Substitutions in a nanobody designed against a bacterial sulfurtransferase

The target, a sulfurtransferase sequence from a Flammeovirgaceae bacterium: MKEIQDLIKSGSIIIDVRSNEEFREGHVSSSVNIPLNEVVNRIDEFKSIEQPFLLCCLSGHRSEQASEYLQSMNIECVNAGGWQQLQSWLSDHSD

The starting nanobody: QVQLQESGGGLEQAGDSLRLSCAASGLTFRANPAGWFRQAPGKEREFVAYITGRDGSTYYTNSVKGRFTISRDNAKNTVYLQMNSLKPEDTAVYYCARSIYRTPRDTESSMHYWGQGTQVTVSS

Co-folded model of the target and the binder:
């Protein structure tokens, strides 16, 4: 949590790896959606994102899978877990 | 969280100049490109100007080359469009956009954050 908080304060990008439908129903407002099943085919896009960046999903499981894969490709990123917990934290600390 | 706010639009005479600003909050856009797009009444939104994140190279649609200049001030997290020698055909709502990609493949489809737009009207 402290690492995630520090990254958010430094302006790190948040990637939501849930489905497009889930994202449309509600998401962290600053996050960008790249569904988990598209990550492998879109690896070049991730290499173009300023590192480190954060990954989130519903419960942290899909974002853990995404972070493990991306890290295996030498892409610095962090699993930030569930999007709703992350959103709550951001709302409480947005000034 | 991330907000892009355009300002500086207005009513101008042909031949005048105008400077648009786009201030970003919620993210720091250091190595990320920025673009300006416009939408005239009854037309599709079109590309106007683009500045790359890393080396600051600039690109323009043909109709504005030599008249418009895109620039940025990373310390203020702000992007500008200087519009000189305005023409009535420049009348449009102008939108700024930012990408999370440092080297996006496509200009418009790779933009992730958009402003709400500022109206520029140029009378003859």
């Amino acid at each position: 949590m402290k690492e995630i908080q520090d990254l958010i304060k430094s302006g790190s990008i948040i990637i939501d790896v849930r489905s497009n439908e889930e994202f449309r129903e509600g998401h962290v407002s600053s996050s960008v959606n790249i569904p988990l099943n598209e990550v492998v085919n879109r690896i070049d896009e991730f290499k173009s994102i300023e590192q480190p960046f954060l990954l989130c999903c519903l419960s942290g499981h899909r974002s853990e899978q995404a972070s493990e894969y991306l890290q295996s490709m030498n892409i610095e990123c962090v699993n930030a877990g569930g999007w709703q917990q992350l959103q709550s934290w951001l709302s409480d600390h947005s000034d | 969280q991330v907000q892009l706010q355009e300002s500086g639009g207005g009513l101008e005479q042909a031949g005048d100049s105008l400077r648009l600003s786009c201030a970003a909050s919620g993210l720091t856009f250091r190595a990320n490109p920025a673009g300006w797009f416009r939408q005239a009444p009854g037309k599709e939104r079109e590309f106007v100007a683009y500045i790359t994140g890393r080396d600051g190279s600039t690109y323009y649609t043909n109709s504005v080359k030599g008249r418009f200049t895109i620039s940025r001030d990373n310390a203020k997290n702000t992007v500008y469009l200087q519009m000189n020698s305005l023409k009535p055909e420049d009348t449009a709502v102008y939108y700024c956009a930012r990408s999370i990609y440092r080297t996006p493949r496509d200009t418009e489809s790779s933009m992730h954050y958009w402003g709400q737009g500022t109206q520029v009207t140029v009378s003859s």

Structures and changes in binding alike come from computer prediction, not from the lab. Both chains are numbered sequentially, without an antibody numbering scheme.

The site combines a hydrophobic patch, formed by target I13, V32 and I49, with polar edges: the helical residues E45, K47 and S48, and the loop residue S30. The nanobody engages it mostly through CDR3. Binder I100 lies on the patch, Y101, R102 and T103 hydrogen-bond to the helix, and H112 rests against target V32. Binder Y113 and the framework residues Q1 and V2 meet target S30. Each mutant is built on, and compared with, the best design so far, which we call the parent sequence.

1. H112V replaces the CDR3 histidine that lies against target V32. For this mutant, binding to the target probably deteriorates. It has no reliable docked structure, so its contacts are unknown. Valine might seem a natural partner for another valine, but it is shorter than histidine and lacks the flat, polar ring, which may matter here.

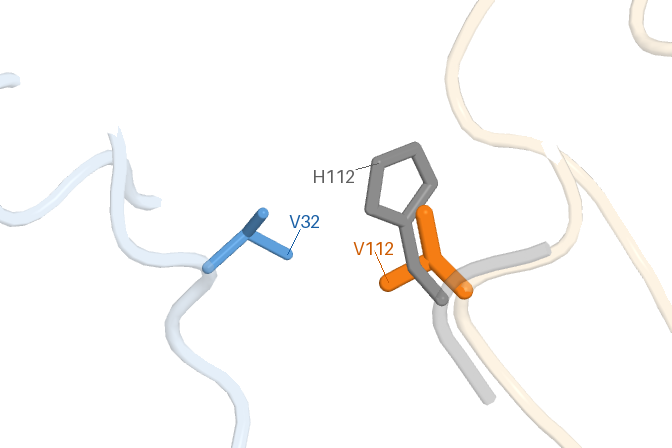
H112V beside target V32, with the old side chain in gray, the new one in orange and the target in blue. Dashes in these pictures mark polar contacts in a single prediction; the discussion ignores those that don't recur across predictions.

2. A31Y enlarges a CDR1 residue that only grazes target E50. Predicted binding is on par with that of the parent sequence, and the substitution is not kept. The tyrosine finds no lasting partner on the target, which suggests that there is room for a ring here but little for it to do.

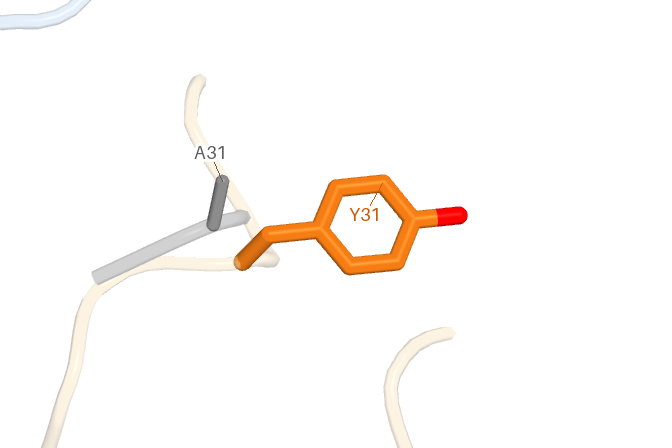
A31Y, with no target residue near enough to be drawn.

3. T52D puts a negative charge in CDR2, where the threonine has no regular contact with the target. In the model, this does not alter binding, and the parent sequence stands. The aspartate makes no lasting contact either, so the position is probably too remote for its charge to count.

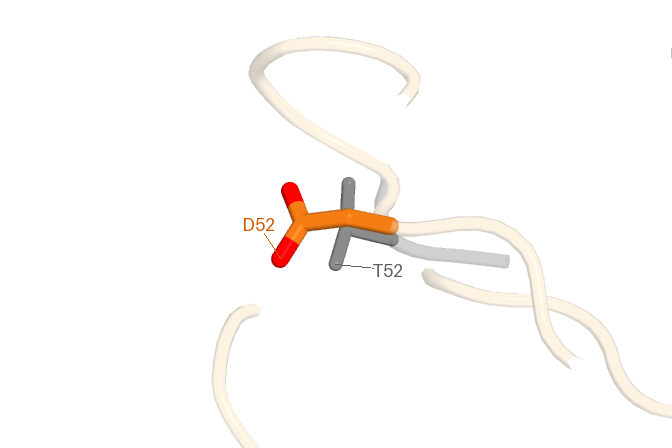
T52D, with no target residue in drawing range.

4. A31G and P33G in CDR1 come together with Y101L and T103Y in CDR3. Binder A31 brushes target E50, and P33 has no consistent contact. Y101 hydrogen-bonds to target E45 and lies against E45, S48 and I49, while T103 hydrogen-bonds to S48. Binding probably deteriorates, and the mutant cannot be placed with confidence. Losing the ring at 101 could be responsible, as could a CDR1 loosened by glycines, but the effects cannot be separated.

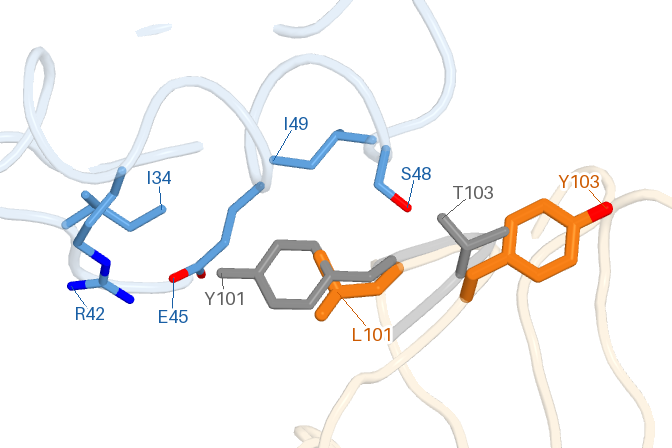
Y101L and T103Y with target I34, R42, E45, S48 and I49.

5. I100M changes the CDR3 residue seated on target I13, V32 and I49. Predicted binding is weaker than that of the parent sequence, with no dependable binding geometry. Methionine is also hydrophobic, so the difference is probably one of shape: a compact, β-branched isoleucine may fill this patch better than a long, flexible chain.

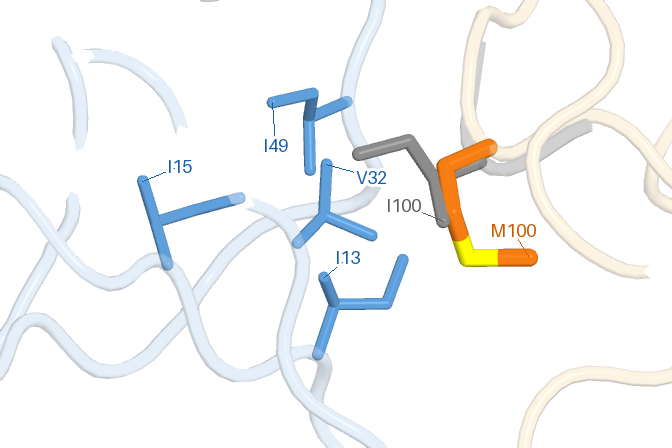
I100M, overlaid on the parent's pose, with target I13, I15, V32 and I49.

6. Y101H alters the ring that hydrogen-bonds to target E45 and covers E45, S48 and I49. This substitution is predicted to reduce binding, and the mutant's position on the target is uncertain. Histidine is aromatic and can form hydrogen bonds, but it is smaller and more polar, and is likely a poorer cover for I49.

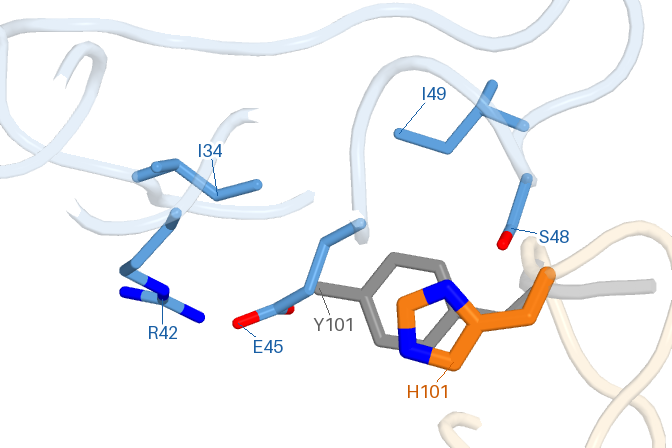
Y101H with target I34, R42, E45, S48 and I49.

7. T103H replaces a CDR3 threonine that hydrogen-bonds to target S48 through both backbone and side chain. Binding probably persists unchanged, and the substitution is not adopted. The histidine has no stable contact, but binder R102 gains a hydrogen bond to the backbone of target I49. That may compensate, and the threonine's own bonds appear dispensable in this parent.

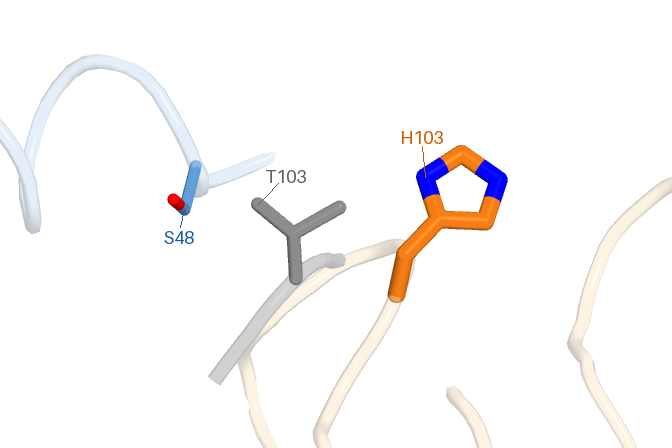
T103H beside target S48.

8. H112F exchanges the histidine against target V32 for a purely hydrophobic ring. Computed binding is weaker than that of the parent sequence, and no convincing complex emerges. Since valine also falls short, hydrophobicity alone does not seem to satisfy this position. The size or polarity of the imidazole may be what fits.

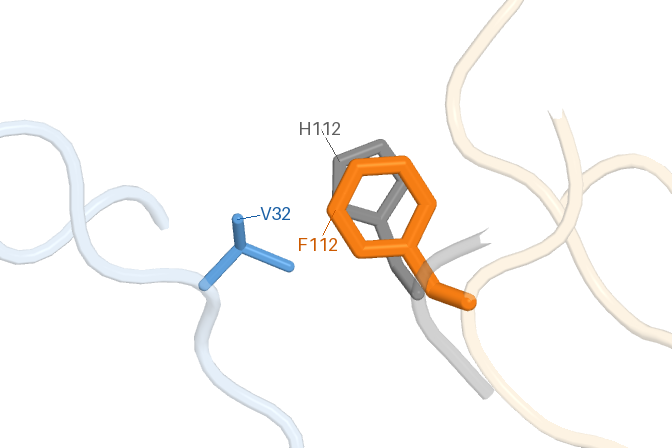
H112F beside target V32.

9. Y101F removes the hydroxyl from the tyrosine that hydrogen-bonds to target E45 and rests on E45, S48 and I49. This is predicted to boost binding, and the mutant becomes the parent sequence. The phenylalanine lies against target I34, E45 and I49, and binder R105 now leans on E45 as well. Taken with the histidine result, this suggests that position 101 favors a large nonpolar ring. A hydrogen bond to an exposed glutamate often earns little, because water serves both partners about as well.

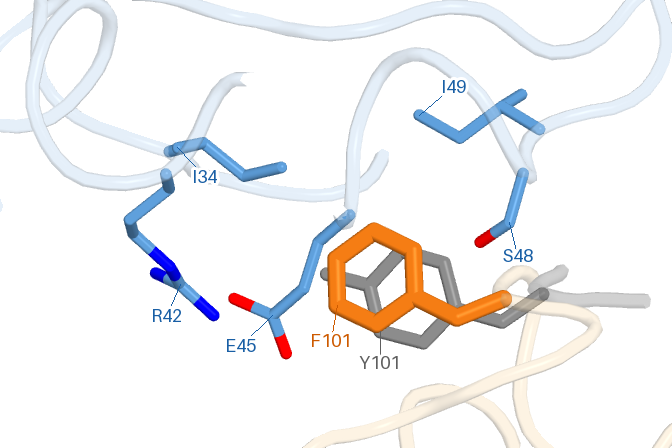
Y101F with target I34, R42, E45, S48 and I49.

10. I100L, F101Y, T103V and R105L all fall in CDR3. Binder I100 sits on target I13, V32 and I49, F101 contacts I34, E45 and I49, and T103 skims E45 and S48. R105 hydrogen-bonds to the backbone of target N41 and, through its own backbone, to E45. Binding probably deteriorates sharply, leaving no trustworthy pose. Restoring the tyrosine undoes the previous gain, and reshaping position 100 or removing polar groups at 103 and 105 may add to the cost.

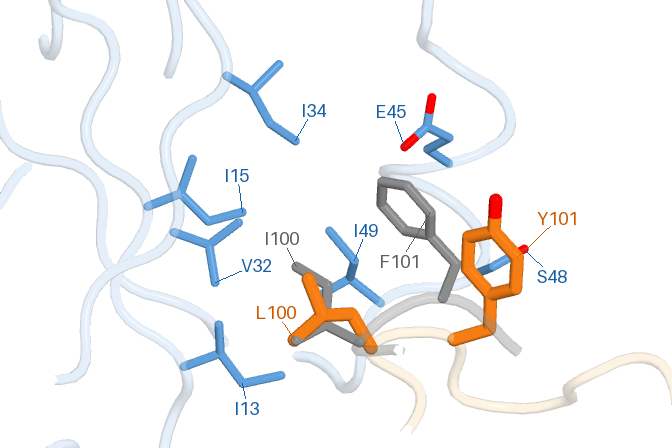
I100L and F101Y with target I13, I15, V32, I34, E45, S48 and I49.

11. F29S and P33L in CDR1 are combined with G56D in CDR2 and M111Y in CDR3. Of the old residues, only F29 has a regular contact, with target I13. Predicted binding is stronger than that of the parent sequence, and all four are carried forward. None of the new side chains holds a contact with the target, but others shift. Binder V2 gains packing against target S30, R102 against E50 and T103 against S48, while F101 loses it with I34, R102 with S48 and R105 with E45. The loops may be settling differently, though no individual substitution can be credited.

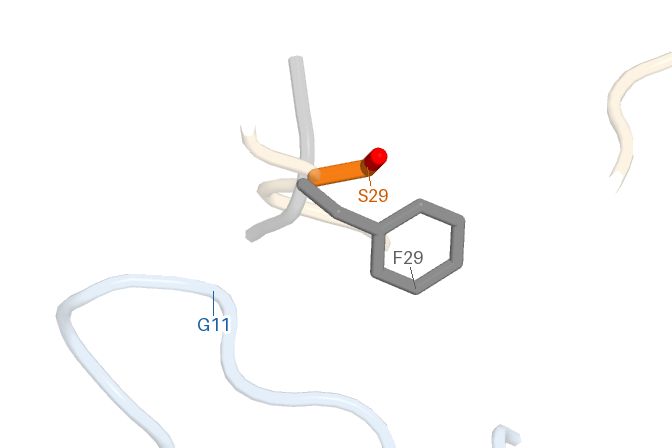
F29S near target G11, with the previous binder overlaid on the new pose.

12. R30L, F101H, T103A and Y113N are introduced together. Binder R30, in CDR1, hydrogen-bonds to target S10 and forms a salt bridge with E50. F101 covers target E45, S48 and I49, T103 touches S48, and Y113 lies on target S30 and hydrogen-bonds to its backbone. The set is predicted to reduce binding greatly, and the docking becomes unreliable. Histidine at 101 has already proved unfavorable in the model, and leucine at 30 can supply neither the arginine's charge nor its side-chain hydrogen bonds.

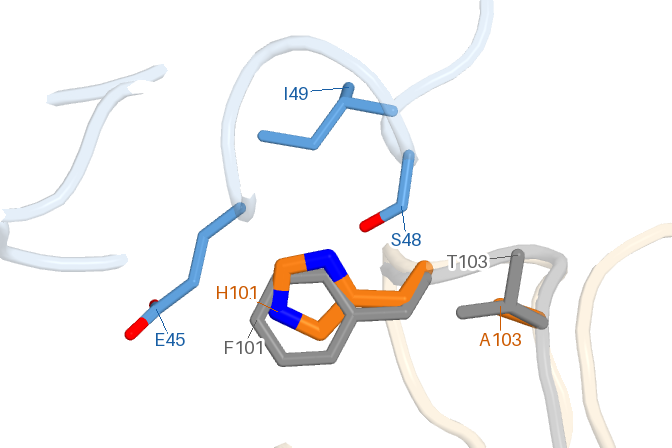
F101H and T103A, overlaid on the parent's pose, with target E45, S48 and I49.

13. T28K accompanies I100L, F101L and T103Y. Binder T28, in CDR1, lightly touches target S10, G11 and S12. I100 occupies the hydrophobic patch, F101 lies on target E45, S48 and I49, and T103 meets S48. Binding probably deteriorates severely, with no well-defined complex. The leucines preserve hydrophobicity but give up both the β-branch and the ring, a plausible cause that this mutant does not isolate.

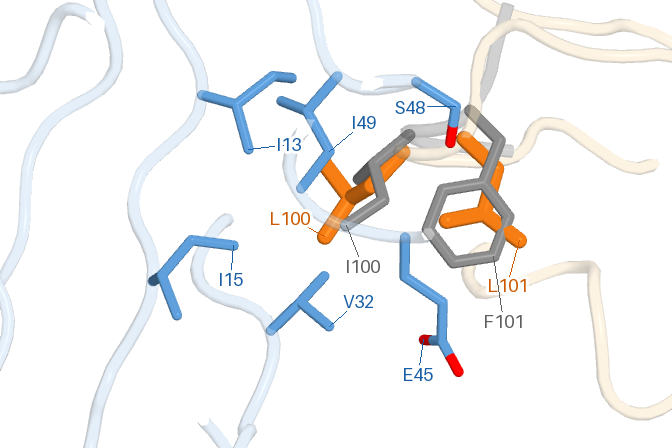
I100L and F101L, overlaid on the parent's pose, with target I13, I15, V32, E45, S48 and I49.

14. R30S, F101L, T103S and Y113R replace the binder residues that respectively contact target S10 and E50, the E45–I49 stretch, S48, and S30. Predicted binding is far weaker than that of the parent sequence, and the model settles on no clear arrangement. Serine is probably too short to span S10 and E50, and the aromatic rings at 101 and 113 are gone too. Any of these losses could contribute.

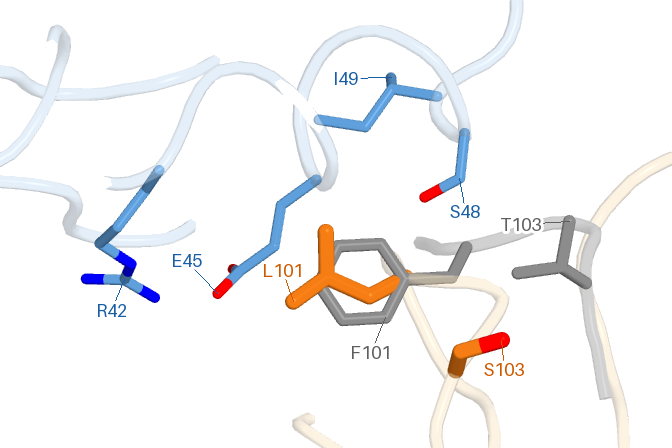
F101L and T103S, overlaid on the parent's pose, with target R42, E45, S48 and I49.

15. L27I moves a methyl branch in a CDR1 residue that has no consistent contact with the target. In the model, this boosts binding, and the mutant becomes the parent sequence. The isoleucine also stays off the target, but binder T28 gains a hydrogen bond to the backbone of target G11, and R30 now lies against S12 and I13. Binder T103 loses its packing on S48. The effect is probably indirect, with the β-branched residue setting CDR1 more snugly against the G11–I13 loop.

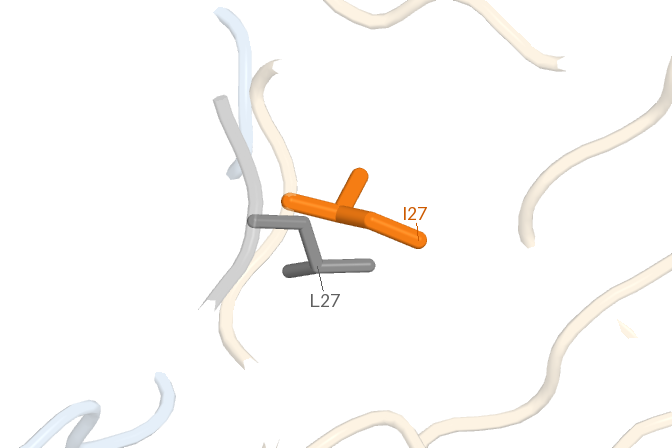
L27I, with no target residue close enough to appear.

16. R30N is combined with T103K, R105K and Y113Q. Binder R30 runs along target G11–I13, hydrogen-bonds to S10 and the P52 backbone, and pairs with E50. T103 and R105 hydrogen-bond to target S48, and Y113 to the backbone of target S30. Binding probably deteriorates sharply, and the pose is too uncertain to read. All the replacements are polar, but asparagine lacks arginine's reach and charge, and glutamine lacks tyrosine's flat face. Their individual costs remain unknown.

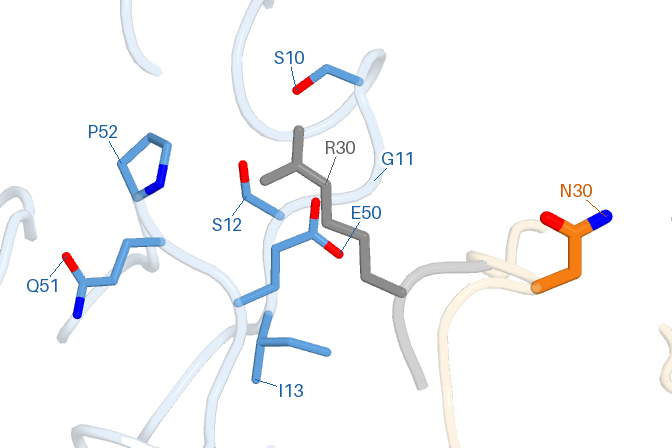
R30N, overlaid on the parent's pose, with target S10, G11, S12, I13, E50, Q51 and P52.

17. S110K places a long, positive side chain at a CDR3 position with no regular target contact. Predicted binding is weaker than that of the parent sequence. The lysine forms a salt bridge with target E45, but also approaches the like charge of R42. Binder T103 regains packing on S48, while R30 loses its hydrogen bond to the S10 backbone, R105 its bond to S48, and Y113 its packing on target S30. Repulsion and these losses seem to outweigh the new ion pair.

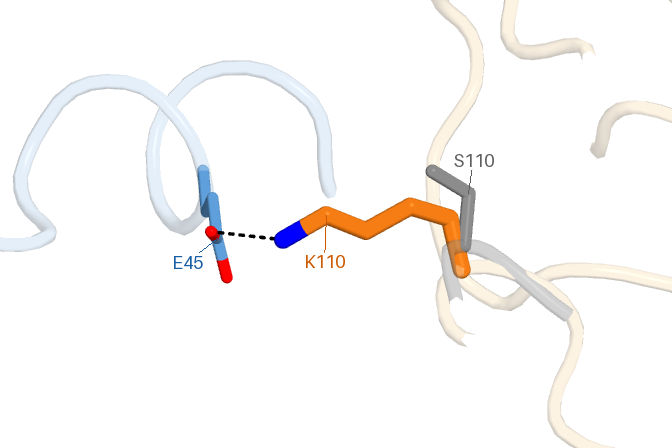
S110K beside target E45.

18. H112R substitutes arginine for the histidine resting on target V32. This is predicted to reduce binding greatly, and no credible docking results. A long, charged side chain probably suits the surface of V32 poorly, and may also feel repulsion from target R42. With valine and phenylalanine unfavorable too, histidine seems a specific fit, although its modest contact does not fully explain why.

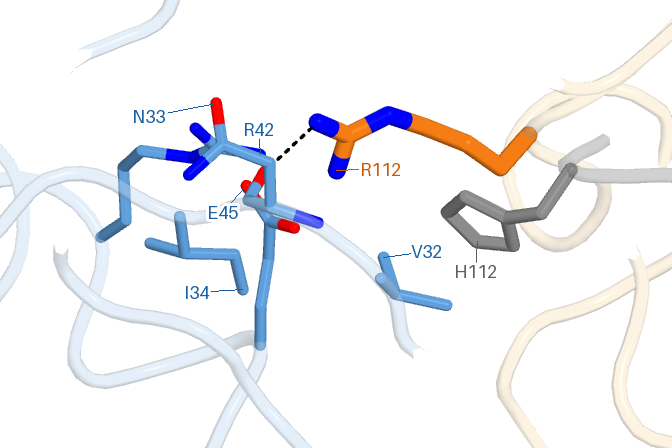
H112R with target V32, N33, I34, R42 and E45.

The best design is the mutant from paragraph 15, which carries L27I, F29S, P33L, G56D, Y101F and M111Y: QVQLQESGGGLEQAGDSLRLSCAASGITSRANLAGWFRQAPGKEREFVAYITGRDDSTYYTNSVKGRFTISRDNAKNTVYLQMNSLKPEDTAVYYCARSIFRTPRDTESSYHYWGQGTQVTVSS

Its predicted binding is far stronger than that of the starting nanobody, though the modelled interface is only moderately certain. Of the substituted residues, only F101 is in steady contact with the target.

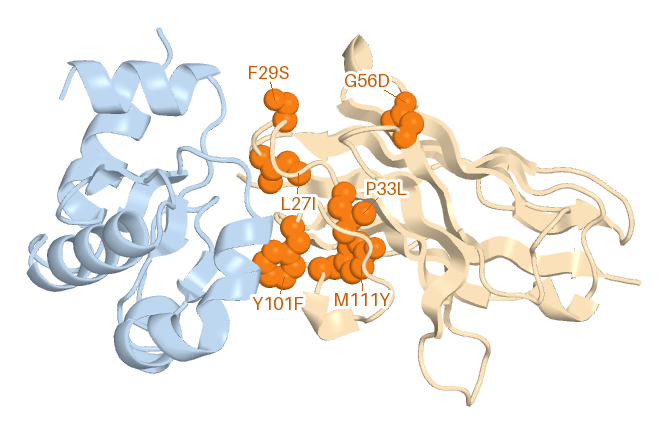
The final complex, with the target in pale blue, the binder in pale orange and the side chains that differ from the start as orange spheres.

The predictions favor a binder that covers the hydrophobic patch with well-matched shapes: a β-branched isoleucine at 100 on target I13, V32 and I49, a nonpolar phenylalanine at 101 along E45, S48 and I49, and histidine at 112 against V32. Around this core, the modelled interface uses a long, positive arginine at 30 to reach target S10 and E50, and tyrosine at 113 on target S30, although both are changed only alongside other residues. Binder R102, T103 and R105 offer hydrogen bonds to target S48, with some apparent latitude at 103. Isoleucine at 27 is favored too, probably because it helps present T28 and R30.

The predictions argue against methionine at 100, a more polar ring at 101, valine, phenylalanine or arginine at 112, and replacing several contact residues at once. They also discourage reaching for target E45 with a lysine at 110, where R42 lies close by.